# Mutations in a minibinder against 3-hydroxyacyl-CoA dehydrogenase type-2

Target, 3-hydroxyacyl-CoA dehydrogenase type-2: MTLPVARDLSTFGIRCVTIAPGLFRTPLLESLPEKVREFLSRQVPFPNRLGEPDEYAHLVQSIVLNKMINGETIRLDGAIRMQP

Starting binder: GYVRLLINDKNNIAPFGSEDYIKAMAKKRPKLAKELKIDGDFGDEKVLKKLLSKKDFKEFKKDRKEFIKEIKKAKQ

This is the structural model for those sequences.
């Protein structure tokens, strides 16, 4: 969906980019018991921890400042593999 | 959860989708949000209403309002 939306919006000077984040230290995950967060951290092959909000924000900044990033979905997940 | 970013030709940004990730960014990087004009006037709401699905447009309006609220709280 991201690429078609980006193409449609391009005539209006609007870019569309999607981030597919993995497991991050968000308010939802912060509400879980520490043992659950530690278990989830181990599911991230590298760096073997939850992502930090600053890491997410850094990607957002990079996307905004680089106009050639458009119509794409960017996984930010430390190569996590999730079972269906 | 994934987050969609709309960025206009003035680098105003309108994130929407996963509220949890949007709130986390606003709390940790409120200065970034100001520099990127996330709380600014996106200026293209009529176009977005036309081109986004009804569900996505409703989510865009809700999440943008909440994101701006969180940035204002982080500044105080």
């Amino acid at each position: 969906m991201t690429l078609p939306v980006a193409r449609d919006l391009s005539t209006f000077g609007i870019r569309c980019v999607t981030i597919a984040p993995g497991l991050f230290r968000t308010p939802l995950l912060e509400s879980l018991p520490e043992k659950v967060r530690e278990f989830l951290s181990r599911q991230v092959p590298f760096p073997n921890r939850l992502g930090e909000p600053d890491e997410y924000a850094h990607l957002v900044q990079s996307i905004v400042l680089n106009k050639m990033i458009n119509g794409e979905t960017i996984r930010l997940d430390g190569a996590i593999r999730m079972q269906p | 959860g994934y987050v969609r970013l709309l960025i206009n030709d003035k680098n105003n940004i309108a994130p929407f989708g996963s509220e949890d990730y949007i709130k986390a960014m606003a709390k940790k990087r409120p200065k970034l949000a100001k520099e990127l004009k996330i709380d600014g006037d996106f200026g293209d709401e009529k176009v977005l209403k036309k081109l986004l699905s009804k569900k996505d447009f409703k989510e865009f309006k809700k999440d943008r309002k909440e994101f701006i609220k969180e940035i204002k709280k982080a500044k105080q």

Every structure and binding outcome here came from prediction, not measurement.

## Design 1: L48K

L48K, compared with the starting baseline, was predicted to reduce affinity. Leu48, in the binder's second helix, had rested against the target's Leu9, whereas the lysine variant could not be placed reliably. A charge probably suited this hydrophobic spot poorly, and Leu48 stayed.

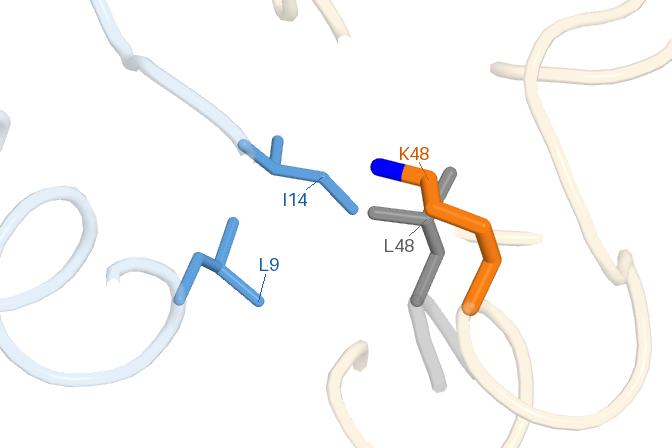
L48K beside target Leu9 and Ile14, with the old side chain in gray, the new one in orange and target residues in blue. Dashes in these pictures mark polar contacts in a single prediction; some don't hold up in repeat predictions, and the text doesn't count them.

## Design 2: L51V

With L51V, predicted binding improved over the baseline. Leu51, also in the binder's second helix, had touched target Asp8, Leu9 and Phe12; valine kept the first two and traded Phe12 for Val5. The shorter hydrophobic side chain may have fitted this target helix more comfortably. L51V was carried forward.

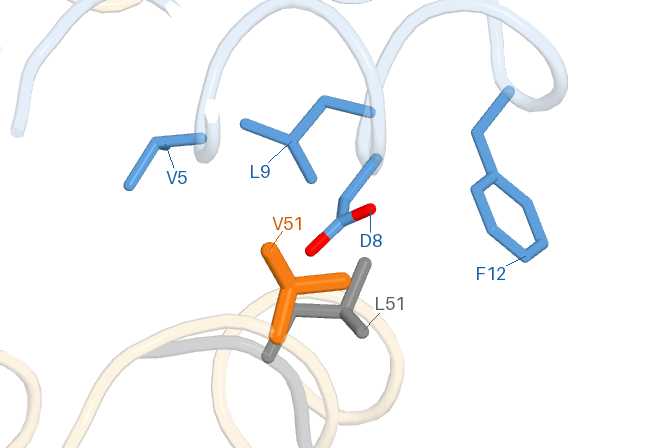
L51V with target Val5, Asp8, Leu9 and Phe12.

## Design 3: R29F

Owing to R29F, the modelled complex strengthened. Neither the baseline's arginine nor the new phenylalanine, in the binder's first helix, touched the target consistently, so the contacts did not explain the gain. R29F joined L51V in the baseline.

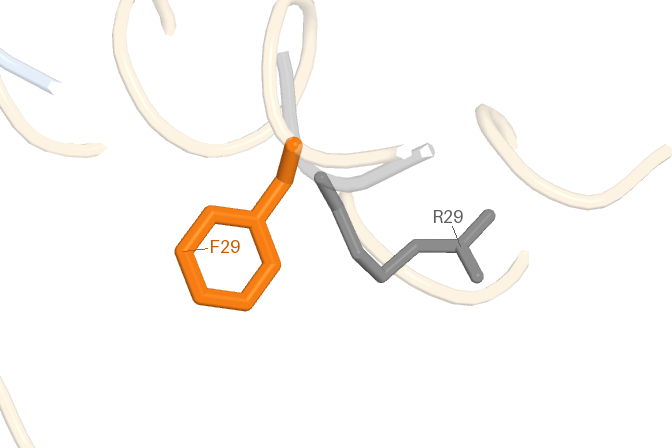
R29F, with no target residue near enough to draw.

## Design 4: L6W

L6W was worth a look, because it severely impaired predicted binding. Leu6, on the binder's first strand, had lain against target Ile14 and Cys16. Tryptophan kept Cys16 and reached Val5 and Leu9 instead of Ile14, while binder Glu35 lost its hydrogen bond to target Gln61. The large ring may have crowded the space between the target's strand and helix. The baseline was unchanged.

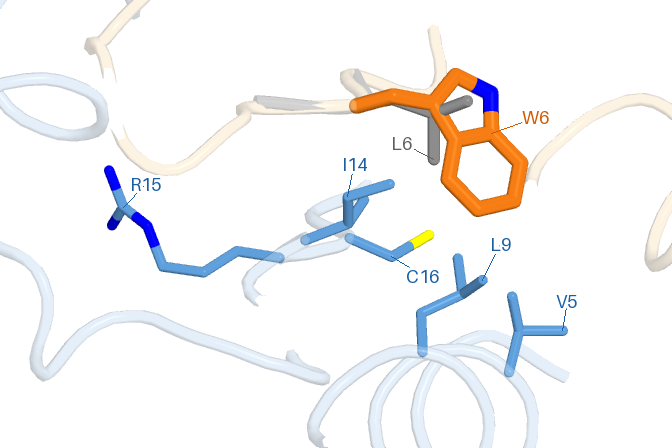
L6W among target Val5, Leu9, Ile14, Arg15 and Cys16.

## Design 5: M25W

Following M25W, the complex was predicted to be much less stable. Met25, in the binder's first helix, had nestled against target Tyr56 and Val60; tryptophan gave no dependable binding geometry. A rigid indole probably could not fit where flexible methionine had, and the mutation was dropped.

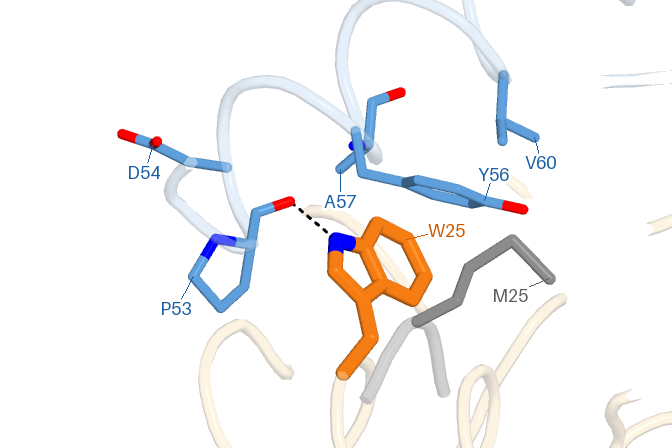
M25W facing target Pro53, Asp54, Tyr56, Ala57 and Val60.

## Design 6: I7Y

All told, the I7Y variant was expected to bind far more weakly. Ile7, on the binder's first strand, had made a backbone hydrogen bond with target Arg15 and contacted both Arg15 and Val64. With tyrosine, the binder's placement became uncertain. Isoleucine is compact and favors strands, so the longer ring may have disturbed the pairing. Ile7 stayed.

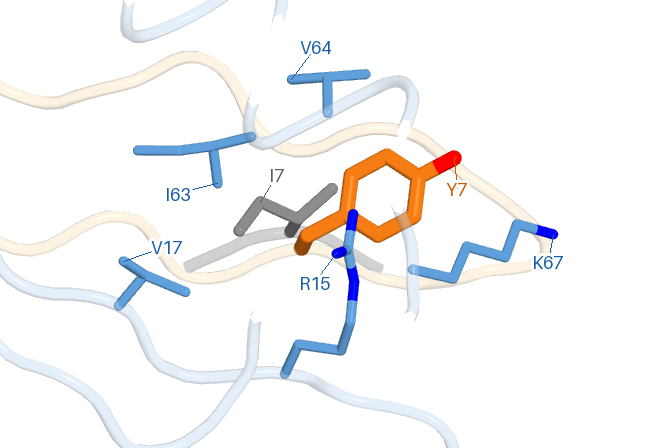
I7Y near target Arg15, Val17, Ile63, Val64 and Lys67.

## Design 7: A24L

A24L, compared with the baseline, was predicted to enhance affinity. Ala24, in the binder's first helix, had touched target Thr26 and Pro53; leucine kept both and reached Tyr56, plausibly filling spare room beside that ring. Among other shifts, binder Arg4, Lys23 and Lys28 picked up target Thr18, Pro27 and Ala57, respectively, while binder Leu5 left target Val60. The baseline became A24L+R29F+L51V.

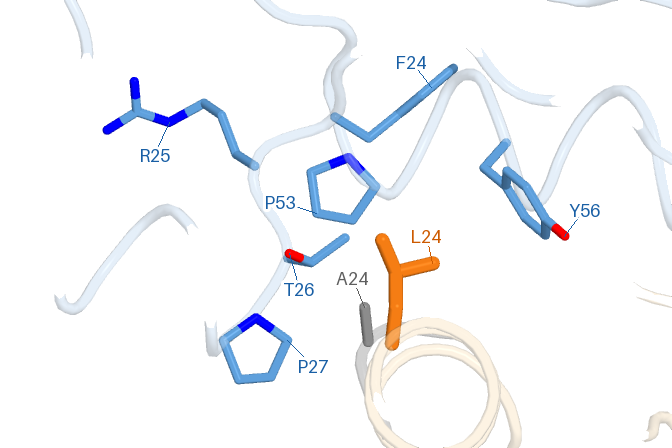
A24L with target residues including Thr26, Pro53 and Tyr56.

## Design 8: L6W

With L6W on this newer baseline, predicted binding deteriorated sharply. Binder Leu6 had touched only target Cys16 here, and tryptophan again added Val5 and Leu9. Binder Arg4 moved from target Thr18 to Cys16, and binder Leu52 lost target Val5. The wider reach apparently came at the neighbors' expense, and the mutation was again dropped.

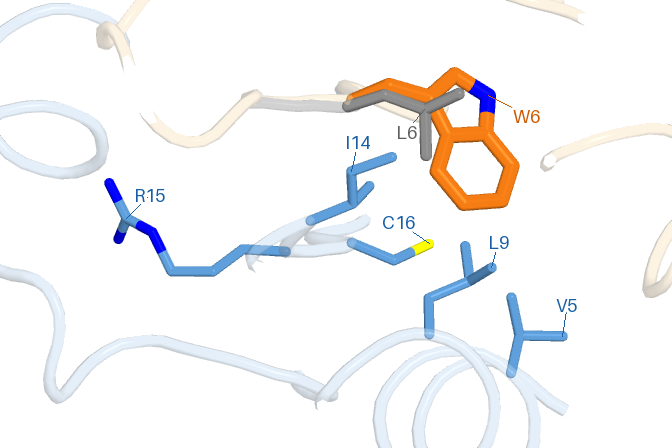
L6W surrounded by target Val5, Leu9, Ile14, Arg15 and Cys16.

## Design 9: L48Y

Owing to L48Y, the modelled complex weakened. Tyrosine kept leucine's contact with target Leu9 and added Ile14, but binder Arg4 and Lys23 lost target Thr18 and Pro27. Together with L48K, this suggested that the site preferred a medium-sized, wholly nonpolar side chain. Leu48 was retained.

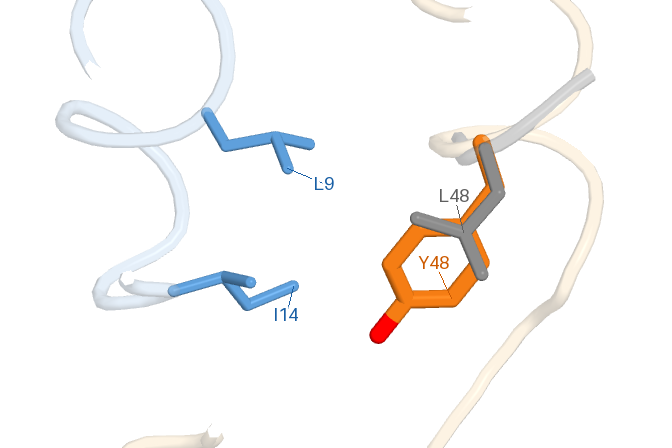
L48Y next to target Leu9 and Ile14.

## Design 10: G1I

G1I deserved a look, because it greatly impaired computed binding. The binder's N-terminal glycine had only grazed target Ile19 and Pro21, and isoleucine brushed Ala20 and Pro21 just as lightly. Such marginal contacts did not account for so large a loss. Gly1 stayed.

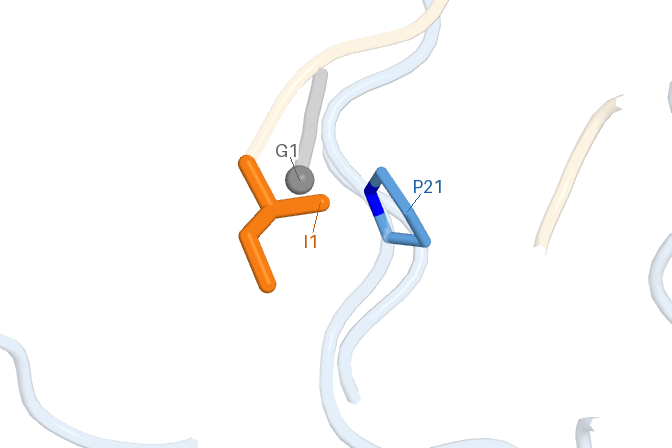
G1I beside target Pro21.

## Design 11: L24G

Following L24G, the complex was predicted to be less stable. Binder Leu24 had covered target Thr26, Pro53 and Tyr56, whereas glycine only skimmed Pro27 and Pro53. The salt bridge from binder Lys28 to target Asp54 also disappeared. Glycine probably emptied the space leucine had filled and may have loosened the helix. The baseline kept Leu24.

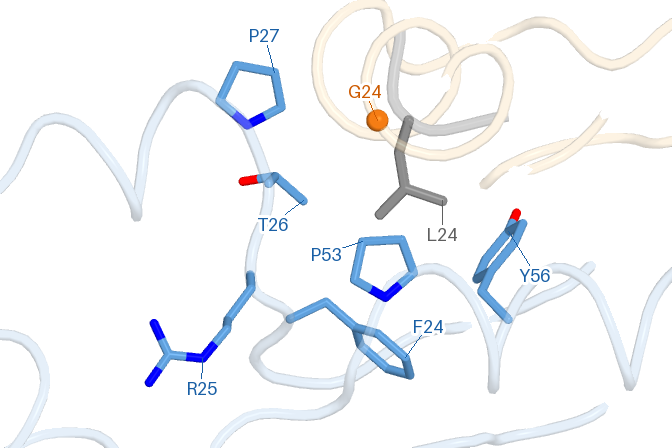
L24G with target residues including Thr26, Pro27, Pro53 and Tyr56.

## Design 12: L6I

All told, the L6I variant was expected to bind more weakly. Isoleucine touched target Cys16 as leucine had, but binder Ile7 lost target Val64 and binder Lys23 lost target Pro27. Since both this isomer and the larger tryptophan fell short, shape seemed to matter as well as size. Leu6 remained.

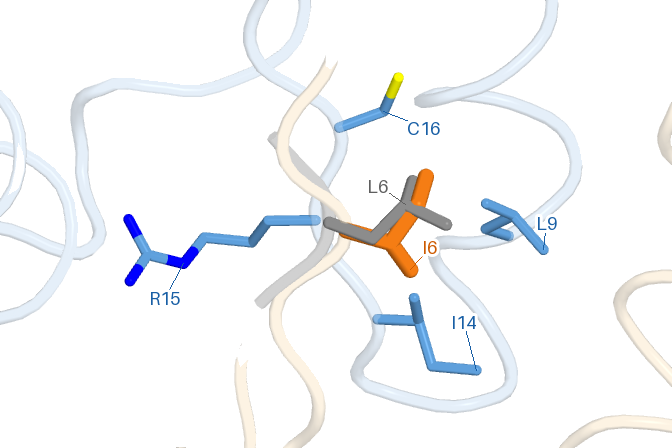
L6I near target Leu9, Ile14, Arg15 and Cys16.

## Design 13: E35L

E35L, compared with the baseline, was predicted to reduce affinity. Glu35, in the binder's first helix, had hydrogen-bonded to target Gln61; leucine leaned on Leu65 instead. Other changes included binder Leu5 losing target Ile63. The new hydrophobic contact apparently did not repay the lost polar one, and Glu35 was kept.

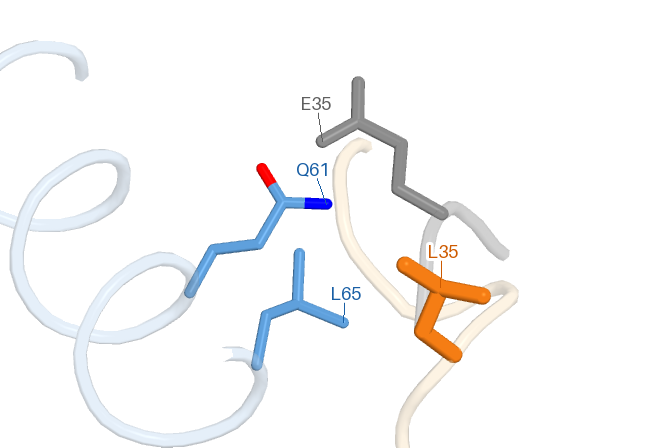
E35L with target Gln61 and Leu65, the old binder overlaid on the new pose.

## Design 14: L36E

With L36E, predicted binding deteriorated versus the baseline. Leu36, in the binder's first helix, had sat against target Gln61, Val64 and Leu65, but glutamate found no lasting partner. Binder Asp20 also lost its hydrogen bonds to target Thr26 and the Leu28 backbone. Burying a carboxylate on this largely nonpolar patch was probably too costly. Leu36 stayed.

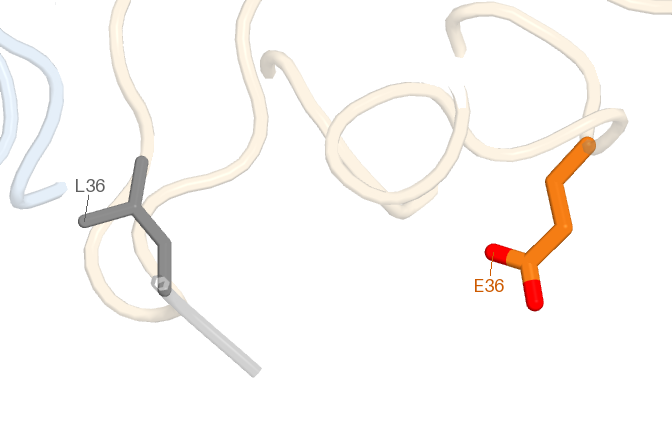
L36E, with the old binder overlaid on the new pose and no target residue near enough to draw.

## Design 15: K23W

Owing to K23W, the modelled complex weakened. Both lysine and tryptophan, in the binder's first helix, touched target Pro27, but binder Asp20 lost its hydrogen bond to target Thr26. The ring gained no new partner and may have disturbed that nearby bond. The mutation was not kept.

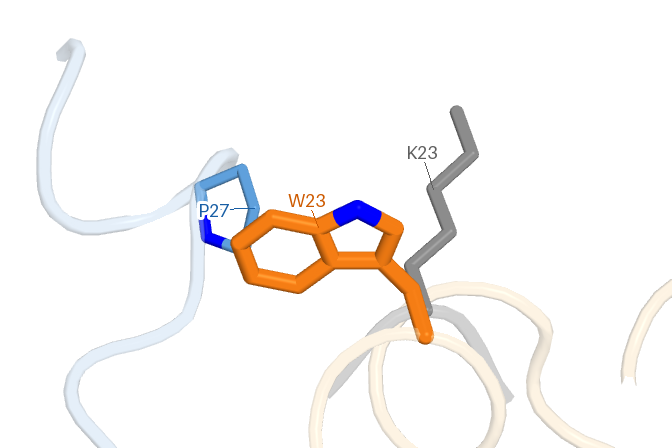
K23W beside target Pro27.

## Design 16: L36K

L36K was worth a look, because it badly impaired predicted binding. Lysine held none of leucine's contacts with target Gln61, Val64 and Leu65, and binder Glu35 lost its hydrogen bond to Gln61. With either charge faring worse here, lost hydrophobic packing was the likely common cause. The baseline stood.

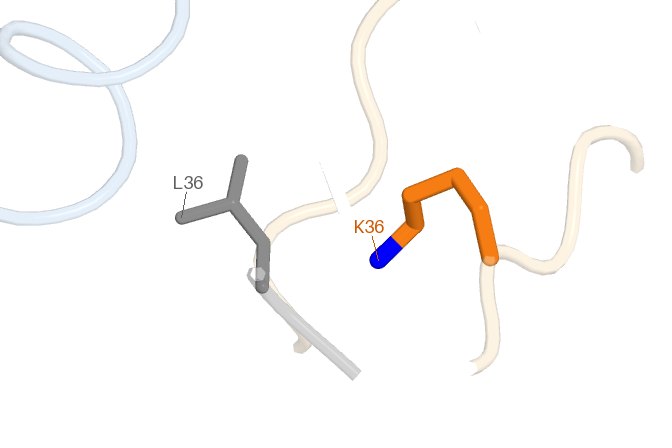
L36K, with the old binder superimposed on the new pose and no target residue close enough to show.

## The best design: A24L+R29F+L51V

The best design overall carried A24L+R29F+L51V. It had a confidently modelled interface and was predicted to bind far better than the start.

Final sequence: GYVRLLINDKNNIAPFGSEDYIKLMAKKFPKLAKELKIDGDFGDEKVLKKVLSKKDFKEFKKDRKEFIKEIKKAKQ

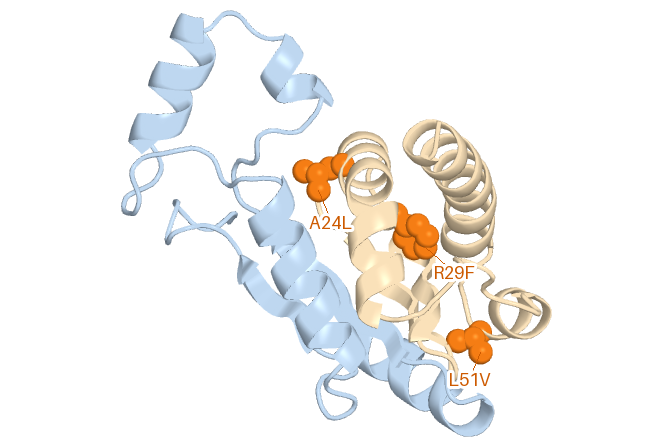
The whole final complex, with the target in pale blue, the binder in pale orange and the A24L+R29F+L51V side chains as orange spheres.

## What this target wants from a binder

The predictions favored a binder strand paired with the target's strand and supported by helices. Binder Val3, Leu5, Ile7 and Asp9 made backbone hydrogen bonds to target Ile19, Val17, Arg15 and Gly13, respectively. Along that stretch, binder Leu6 beat tryptophan and isoleucine, Ile7 beat tyrosine, and Gly1 beat isoleucine.

In the binder's first helix, the models preferred Leu24 and flexible Met25 against target Tyr56, hydrogen-bonding Glu35 at target Gln61, and nonpolar Leu36 against target Val64 and Leu65. Binder Phe29 helped for no evident reason. Binder Asp20 and Tyr21 held the target loop around Thr26, and binder Lys28 paired with target Asp54, though these three were never varied. In the second helix, aliphatic Leu48 and compact Val51 suited the surface around target Leu9.

The predictions disfavored either charge at binder position 36, lysine at 48, glycine at 24, and the bulky aromatics tried at 6, 7, 23, 25 and 48. Overall, they tended to reward well-fitted aliphatic side chains that left the surrounding hydrogen bonds intact.